Antibody changes at an interface with a surface-adhesin protein E-like domain

The target is a surface-adhesin protein E-like domain-containing protein from Pseudomonadota.

Target sequence: MNKLITVILGLLLSSACYASGNWVKIMENEDAVLFLDKDSITQTQVEHVKRAELIFNNKKNAYSTVTVYEINCKSKQDHRVKISDYEKADAQGKLLGSQVINEPLEPADQRAVDLICH

Starting antibody Fv, with VH and VL each numbered sequentially: VH: QVQLVQSGAEVKKPGSSVKVSCKASGGTFSKYAYSWVRQAPGQGLEWMGGIIPILGTANYAQKFQGRVTITADESTSTAYMELSSLRSEDTAVYYCARDLTKRGKYDPEPFIGLDIWGQGTTVTVSS VL: QSALTQPASVSASPGQSITISCTGTSSNIRLYGLVSWYQQHPGKAPKLLIFDVSKRPSGVSHRFSGSKSGNTASLTISGLQAEDEADYYCSSYAYLNRLVFGTGTKVTVL

Co-folded model of the target and the binder:
Amino acid sequence: MNKLITVILGLLLSSACYASGNWVKIMENEDAVLFLDKDSITQTQVEHVKRAELIFNNKKNAYSTVTVYEINCKSKQDHRVKISDYEKADAQGKLLGSQVINEPLEPADQRAVDLICH
Amino acid sequence: QVQLVQSGAEVKKPGSSVKVSCKASGGTFSKYAYSWVRQAPGQGLEWMGGIIPILGTANYAQKFQGRVTITADESTSTAYMELSSLRSEDTAVYYCARDLTKRGKYDPEPFIGLDIWGQGTTVTVSS
Amino acid sequence: QSALTQPASVSASPGQSITISCTGTSSNIRLYGLVSWYQQHPGKAPKLLIFDVSKRPSGVSHRFSGSKSGNTASLTISGLQAEDEADYYCSSYAYLNRLVFGTGTKVTVL
């Protein structure tokens, strides 16, 4: 399967601009492609809890959605913590809006555990 | 084929809450998005919010944020909508509906088109 | 959240064609293009006619077609029949995984 990986040569853009990163394609169909931004994976202040960003690119309309997940790598539970819509693919263009989400933890998909928790 | 069966009609007083159930039969429950849509007498359709059970999360129309809670129980294949602090203008038929698109937990776009609808639940709010 | 704007009513004789407009904003219909159309007969639940602007679910007559241009989506009913007398609603994806419905259009078959 063709995997699209973008490597950033040590340069990050400001918080208002989303930088292209070391992205792993998780899924693709005729309507959309989903990436995990590997450079977004961070350890939070809570033990065993990591944060990661997933990017949805719409193929038919050039907008994107960035979803921030927190995953507890010990309990293998995750939840969404933020959603942001962008005018263009790859989280580019104008930020159309964002919403902080306080969802209860639920069992994580094993693929997310494997990619984020190692 | 797939059917959505909702709980029966309810009469409520202002200030109370109502919880409407929507049981899905046939096929996979957790991999579809479910919406709640209401319709006041003589009025149009109004989206209240929705949930994708495999994600375990709900999304709400801004008008209902803080008053509505949408949940799902995978073991019974049932979605729920609870509306609190009821007012007379909440008198309506409440529909649950399923999006046509089968979803993985991390798949894109939850809502494209609502192809399976429940029969509706009439909620009357009167003093 | 603003509803999408539709004409309140449209009427035509059997066999004619009608078009129902649905006007949104650049941040929904034009940008996302996730427009659906529903038919509702009195006392019944809505039925999906069109999704993703122009796609028909299995079992929906080819007399129903959809399109969009700019901020406006359109539903066309060709060969109008008595059973097409109903209320019609558009719906559009809004940002942050939300939907919005149109104001609705009553179609009368003369």

All structures and binding changes described here are computational predictions, not experimental observations.

1. What does VH Y106H + VL K55S + VL Y93G do to the starting design, the first parent? In CDR-H3, Y106 rests against target L54, Y69, D109 and A112 and hydrogen-bonds to D78. VL K55 lies near the like-charged target K60, and VL Y93 grazes target Y63 and D85. Result: The calculation strongly disfavors this variant and finds no reliable pose. Losing the VH tyrosine's contacts may contribute, but no change is tested separately.

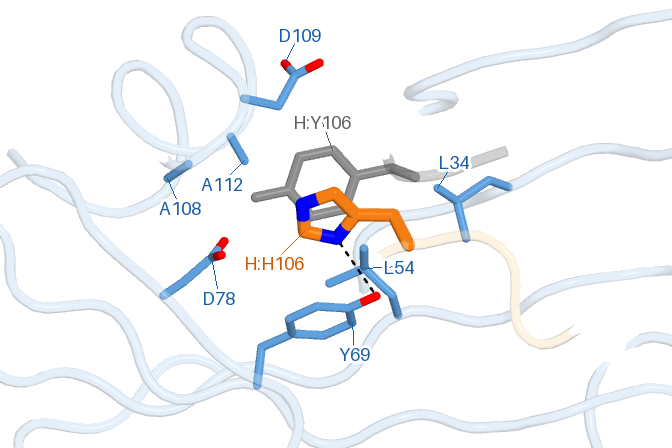
VH Y106H near target L54, Y69, D78 and D109, with the old side chain gray, the new one orange and target residues blue. Dashes in these pictures mark polar contacts in a single prediction; the discussion ignores those that don't recur across predictions.

2. How does VL R30H fare? This CDR-L1 arginine only brushes target N61. Result: Predicted affinity is higher, and the variant becomes the parent. Histidine is just as marginal at N61, so its own contacts do not explain the gain. The effect may be indirect, since VH P108 gains packing against target T65, and VL L96 against target D85.

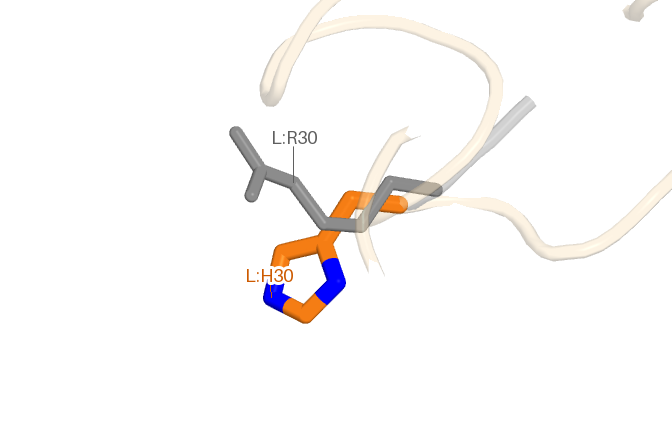
VL R30H, with no target residue near enough to draw.

3. What follows from VH Y106V? The parent's tyrosine lies against target L54, Y69, D78 and D109, hydrogen-bonding to D78 and the D109 backbone. Result: The change is disfavored by the calculation. Valine packs only against target L34, probably because it is too short to fill the site, and it has no hydroxyl for hydrogen bonding.

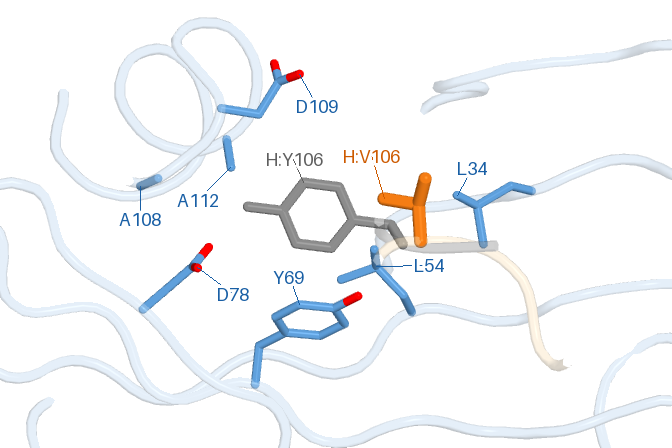
VH Y106V amid target L34, L54, Y69, D78 and D109.

4. What is the effect of VL Y95K? This CDR-L3 tyrosine leans on target L96 and G97. Result: Predicted affinity is much lower. Lysine hardly reaches target L96, while VL L31 loses its packing with target Y63, and VL L96 with target D85. A flexible, charged chain seems a poor substitute for a broad ring here.

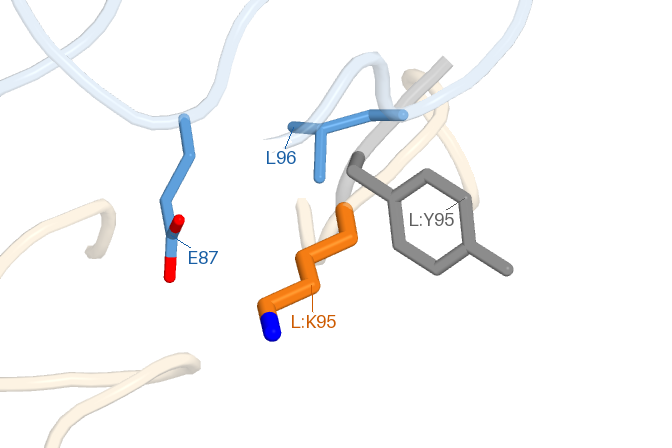
VL Y95K beside target E87 and L96, with the old binder overlaid on the new pose.

5. How does VH T57N + K105T + P108V compare with the parent? T57, in CDR-H2, skims target Q99 and I101. In CDR-H3, K105 forms a salt bridge with target D78 and a hydrogen bond to the target P107 backbone, while P108 sits against target F56 and T65. Result: The calculation disfavors the combination. Asparagine bonds to the target V100 backbone, but threonine makes only glancing contacts and valine keeps F56 without T65. The lost salt bridge is a plausible cost, though it is not isolated.

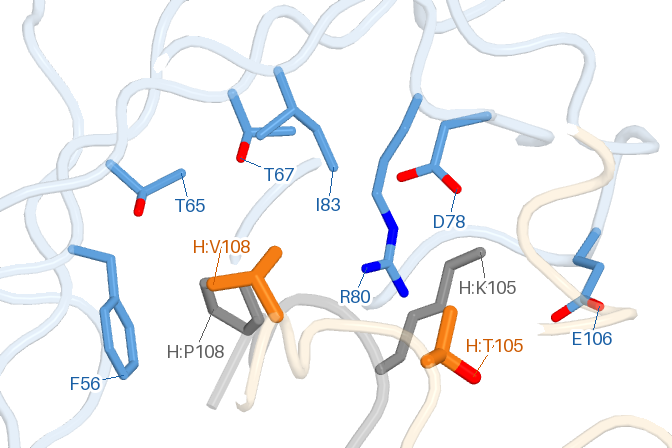
VH K105T + P108V with target F56, T65, D78, R80 and E106.

6. What happens with VH Y106I? The tyrosine spans target L54, Y69, D78 and D109. Result: This variant has lower predicted affinity. Isoleucine contacts target M27 instead and makes neither of the tyrosine's hydrogen bonds. As with valine, hydrophobic character alone appears insufficient for a partly acidic site.

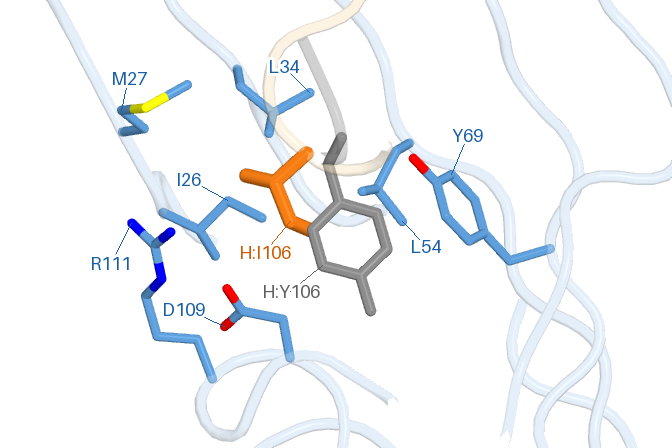
VH Y106I near target M27, L34, L54, Y69 and D109.

7. What does VH I54R + Y106L do? I54, in CDR-H2, lightly touches target E106, and VH Y106 occupies its site by target Y69 and D78. Result: The pair is disfavored by the calculation. Arginine forms salt bridges with target E103 and E106 but approaches the positive R80. Leucine meets target M27, L34, Y69 and D109 without hydrogen bonds, and VH P108 loses target T65. The new charge pairs apparently fail to offset these costs.

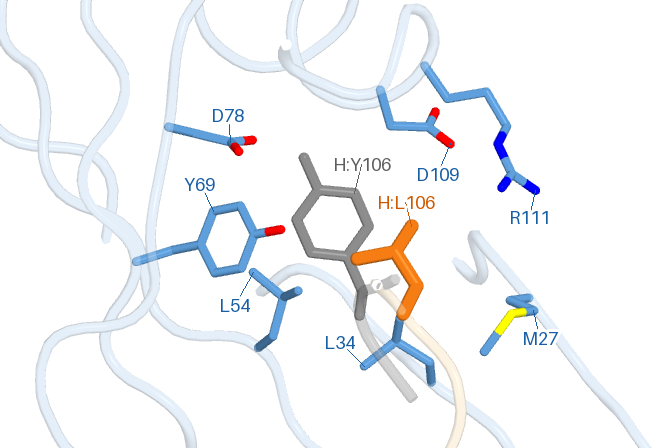
VH Y106L among target M27, L34, Y69, D78 and D109.

8. How does VH Y106F + VH P110G + VL G33T fare? The tyrosine hydrogen-bonds to target D78 and D109, whereas VH P110 just reaches target Y63 and VL G33 grazes target N61. Result: Predicted affinity is far lower, with no dependable pose. Phenylalanine lacks the hydroxyl, but replacing a proline and a glycine could also reshape the loops, so the cause remains open.

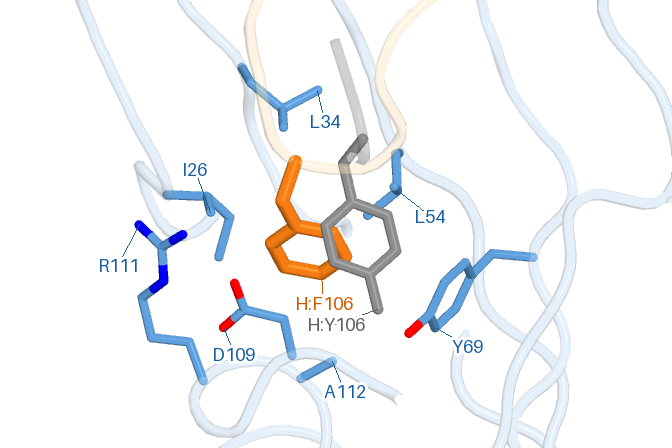
VH Y106F with target L34, L54, Y69, D109 and A112.

9. What comes of VH N59T + VL Y32W + VL D52Y? VH N59 brushes target Q99, VL Y32 rests on target Y63, and VL D52, in CDR-L2, forms a salt bridge with target K60. Result: The calculation strongly disfavors this variant. Threonine still brushes Q99, tryptophan contacts target Y63 and D85 and bonds through its backbone to N61, and tyrosine meets target D31. VH K105 also gains packing with target D78, and VL K55 a salt bridge with target D31. Losing the K60 bridge may matter, but the contacts do not readily explain so large a drop.

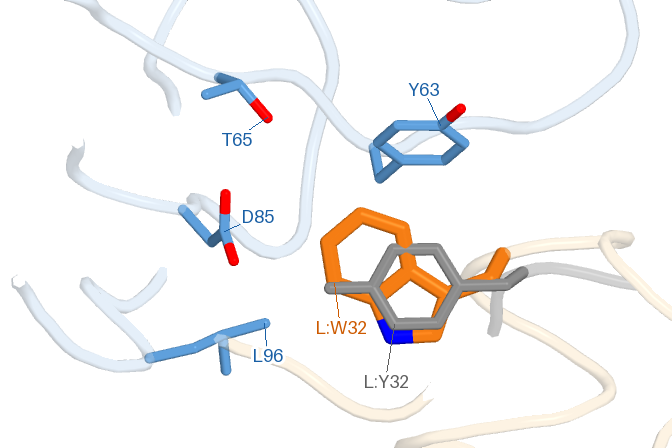
VL Y32W beside target Y63, T65, D85 and L96.

10. What is the effect of VH A58Y + Y106S? A58, in CDR-H2, scarcely contacts target Q99, while VH Y106 packs and hydrogen-bonds around target D78 and D109. Result: Predicted affinity is much lower, and no trustworthy pose emerges. Serine keeps a hydroxyl but probably cannot reach as far as tyrosine. Added bulk at VH 58 may also interfere.

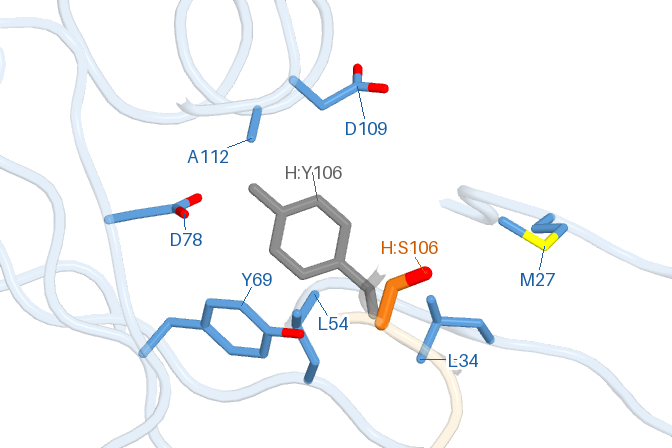
VH Y106S near target L54, Y69, D78 and D109.

11. How does VH T57D + Y106N compare? T57 lies at the fringe of target Q99 and I101, and VH Y106 contacts target L54, Y69, D78 and D109. Result: The pair is heavily disfavored by the calculation, which cannot place it with confidence. Asparagine offers polar groups without the ring's packing surface, a likely cost that cannot be separated from the new charge at VH 57.

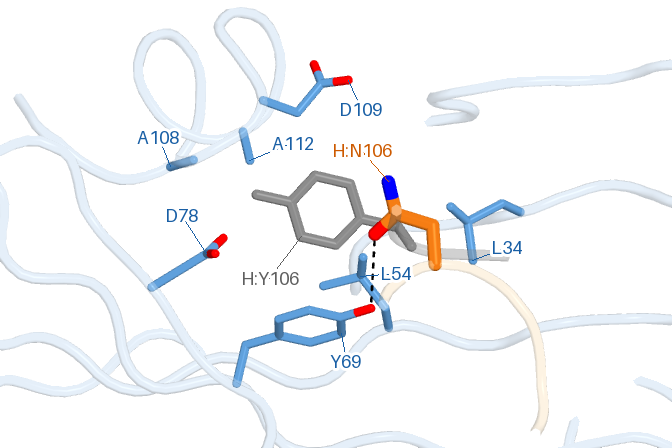
VH Y106N amid target L54, Y69, D78, D109 and A112.

12. What happens with VH P108S + VL G33Y + VL Y95V? The proline sits against target F56 and T65, the glycine skims target N61, and the tyrosine covers target L96 and G97. Result: Predicted affinity falls far below the parent's, and the pose is uncertain. Reduced packing in both CDR3 loops or crowding in CDR-L1 could be responsible.

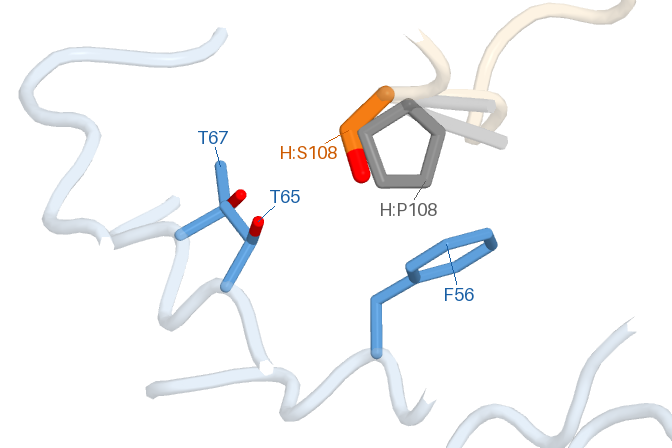
VH P108S with target F56, T65 and T67.

13. What does VH G104E + VL L34Y do? G104, in CDR-H3, has no lasting target contact, and L34, in CDR-L1, only grazes target Y63. Result: The calculation strongly favors this variant, which becomes the parent. Glutamate makes no stable contact either, and tyrosine merely brushes target N58 and Y63. Elsewhere, VH R103 gains a salt bridge with target E106 and VH Y106 adds packing with target L34, while VL L96 loses its packing with target D85. Direct contacts do not explain the gain, which may reflect loop repositioning by either change or both.

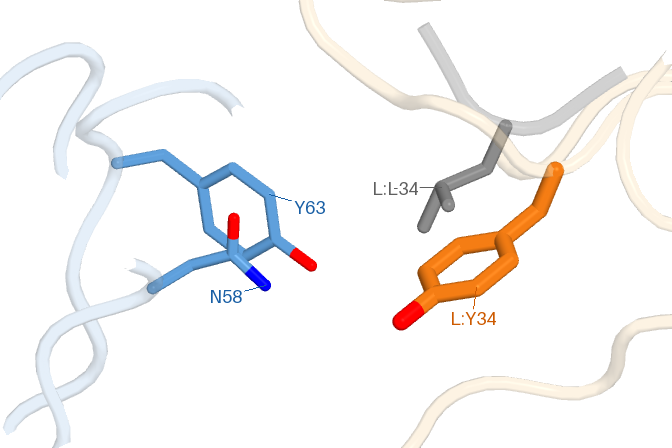
VL L34Y beside target N58 and Y63.

14. What follows from VH R103Y + VH E109N + VL H30R? R103 pairs with target E106, VH E109 has no persistent target contact, and VL H30, here returning to its starting identity, brushes target N61. Result: Predicted affinity is higher, and these changes are carried forward. The new tyrosine hydrogen-bonds to target E106, while neither asparagine nor arginine steadily contacts the target. VL G33 gains a backbone hydrogen bond to target N61, and VL Y34 settles against target Y63. A closer CDR-L1 fit may help, but no single change can be credited.

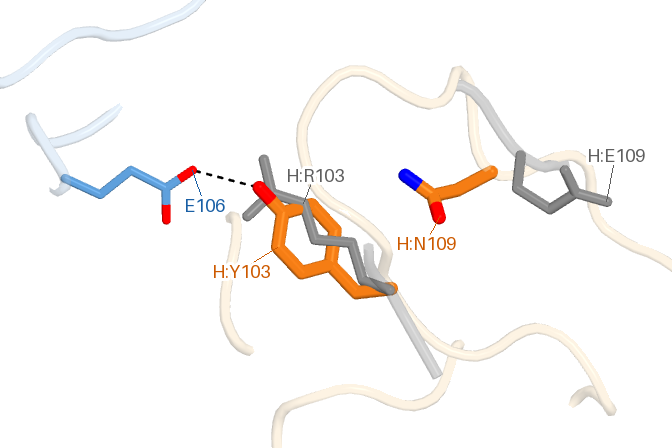
VH R103Y + E109N with target E106.

15. How does VH F111R + VL Y95F fare? F111, in CDR-H3, has no consistent target contact, while VL Y95 lies against target D85 and L96 and hydrogen-bonds to the latter's backbone. Result: This variant is strongly disfavored by the calculation. Arginine forms a salt bridge with target D31, phenylalanine contacts target I83, D85 and G97 through Q99, and CDR-L1 gains contacts. However, the tyrosine's hydrogen bond disappears, as do those from VH T57 and N59 to target E103 and Q99, respectively. Either change may shift the interface at the expense of CDR-H2.

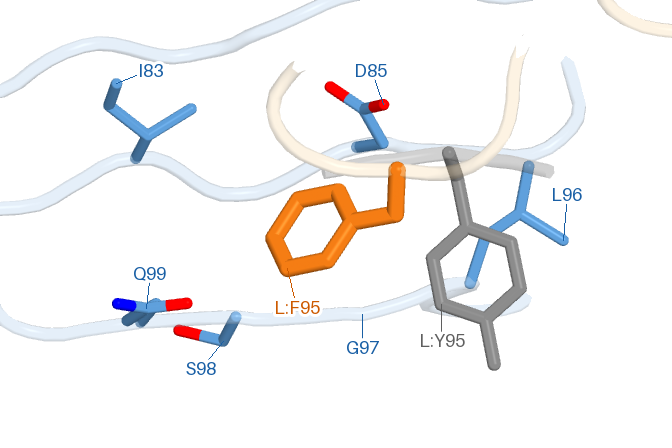
VL Y95F near target I83, D85, L96, G97, S98 and Q99.

The best design is variant 14, with far higher predicted affinity than the start and a confidently modelled interface. It carries VH R103Y + G104E + E109N and VL L34Y, with VL 30 back to arginine.

Final sequence: VH: QVQLVQSGAEVKKPGSSVKVSCKASGGTFSKYAYSWVRQAPGQGLEWMGGIIPILGTANYAQKFQGRVTITADESTSTAYMELSSLRSEDTAVYYCARDLTKYEKYDPNPFIGLDIWGQGTTVTVSS VL: QSALTQPASVSASPGQSITISCTGTSSNIRLYGYVSWYQQHPGKAPKLLIFDVSKRPSGVSHRFSGSKSGNTASLTISGLQAEDEADYYCSSYAYLNRLVFGTGTKVTVL

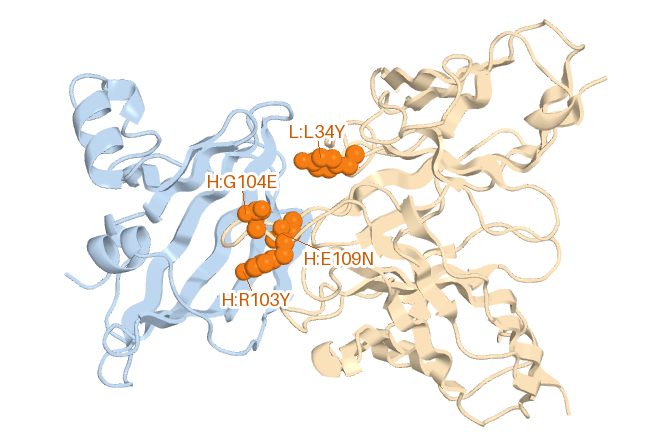
The final complex, with the target pale blue, the binder pale orange and side chains that differ from the start as orange spheres.

What does this target want from a binder? The predictions favor tyrosine at VH 106, where the ring meets target M27, L34, L54 and Y69 and the residue hydrogen-bonds to D78 and the D109 backbone. They also favor tyrosine at VL 95, against target D85 and L96. Single changes support both preferences, although the role of the hydroxyl is never isolated.

Evidence from combined changes suggests keeping a positive VH K105 by target D78 and E106, a compact VH P108 against target F56 and T65, and an acidic VL D52. In the final model, nonpolar VL L96 lies along target I83 and G97 through Q99, VL L31, Y32 and Y34 gather around target Y63, and polar VH T57, N59 and Y103 bond to target E103, Q99 and E106, respectively.

The favored variants leave the central contacts largely in place and alter their surroundings, most notably through VH G104E + VL L34Y. The predictions argue against aliphatic replacements at VH 106, lysine at VL 95, and assuming that new salt bridges or extra packing will repay the loss of established contacts.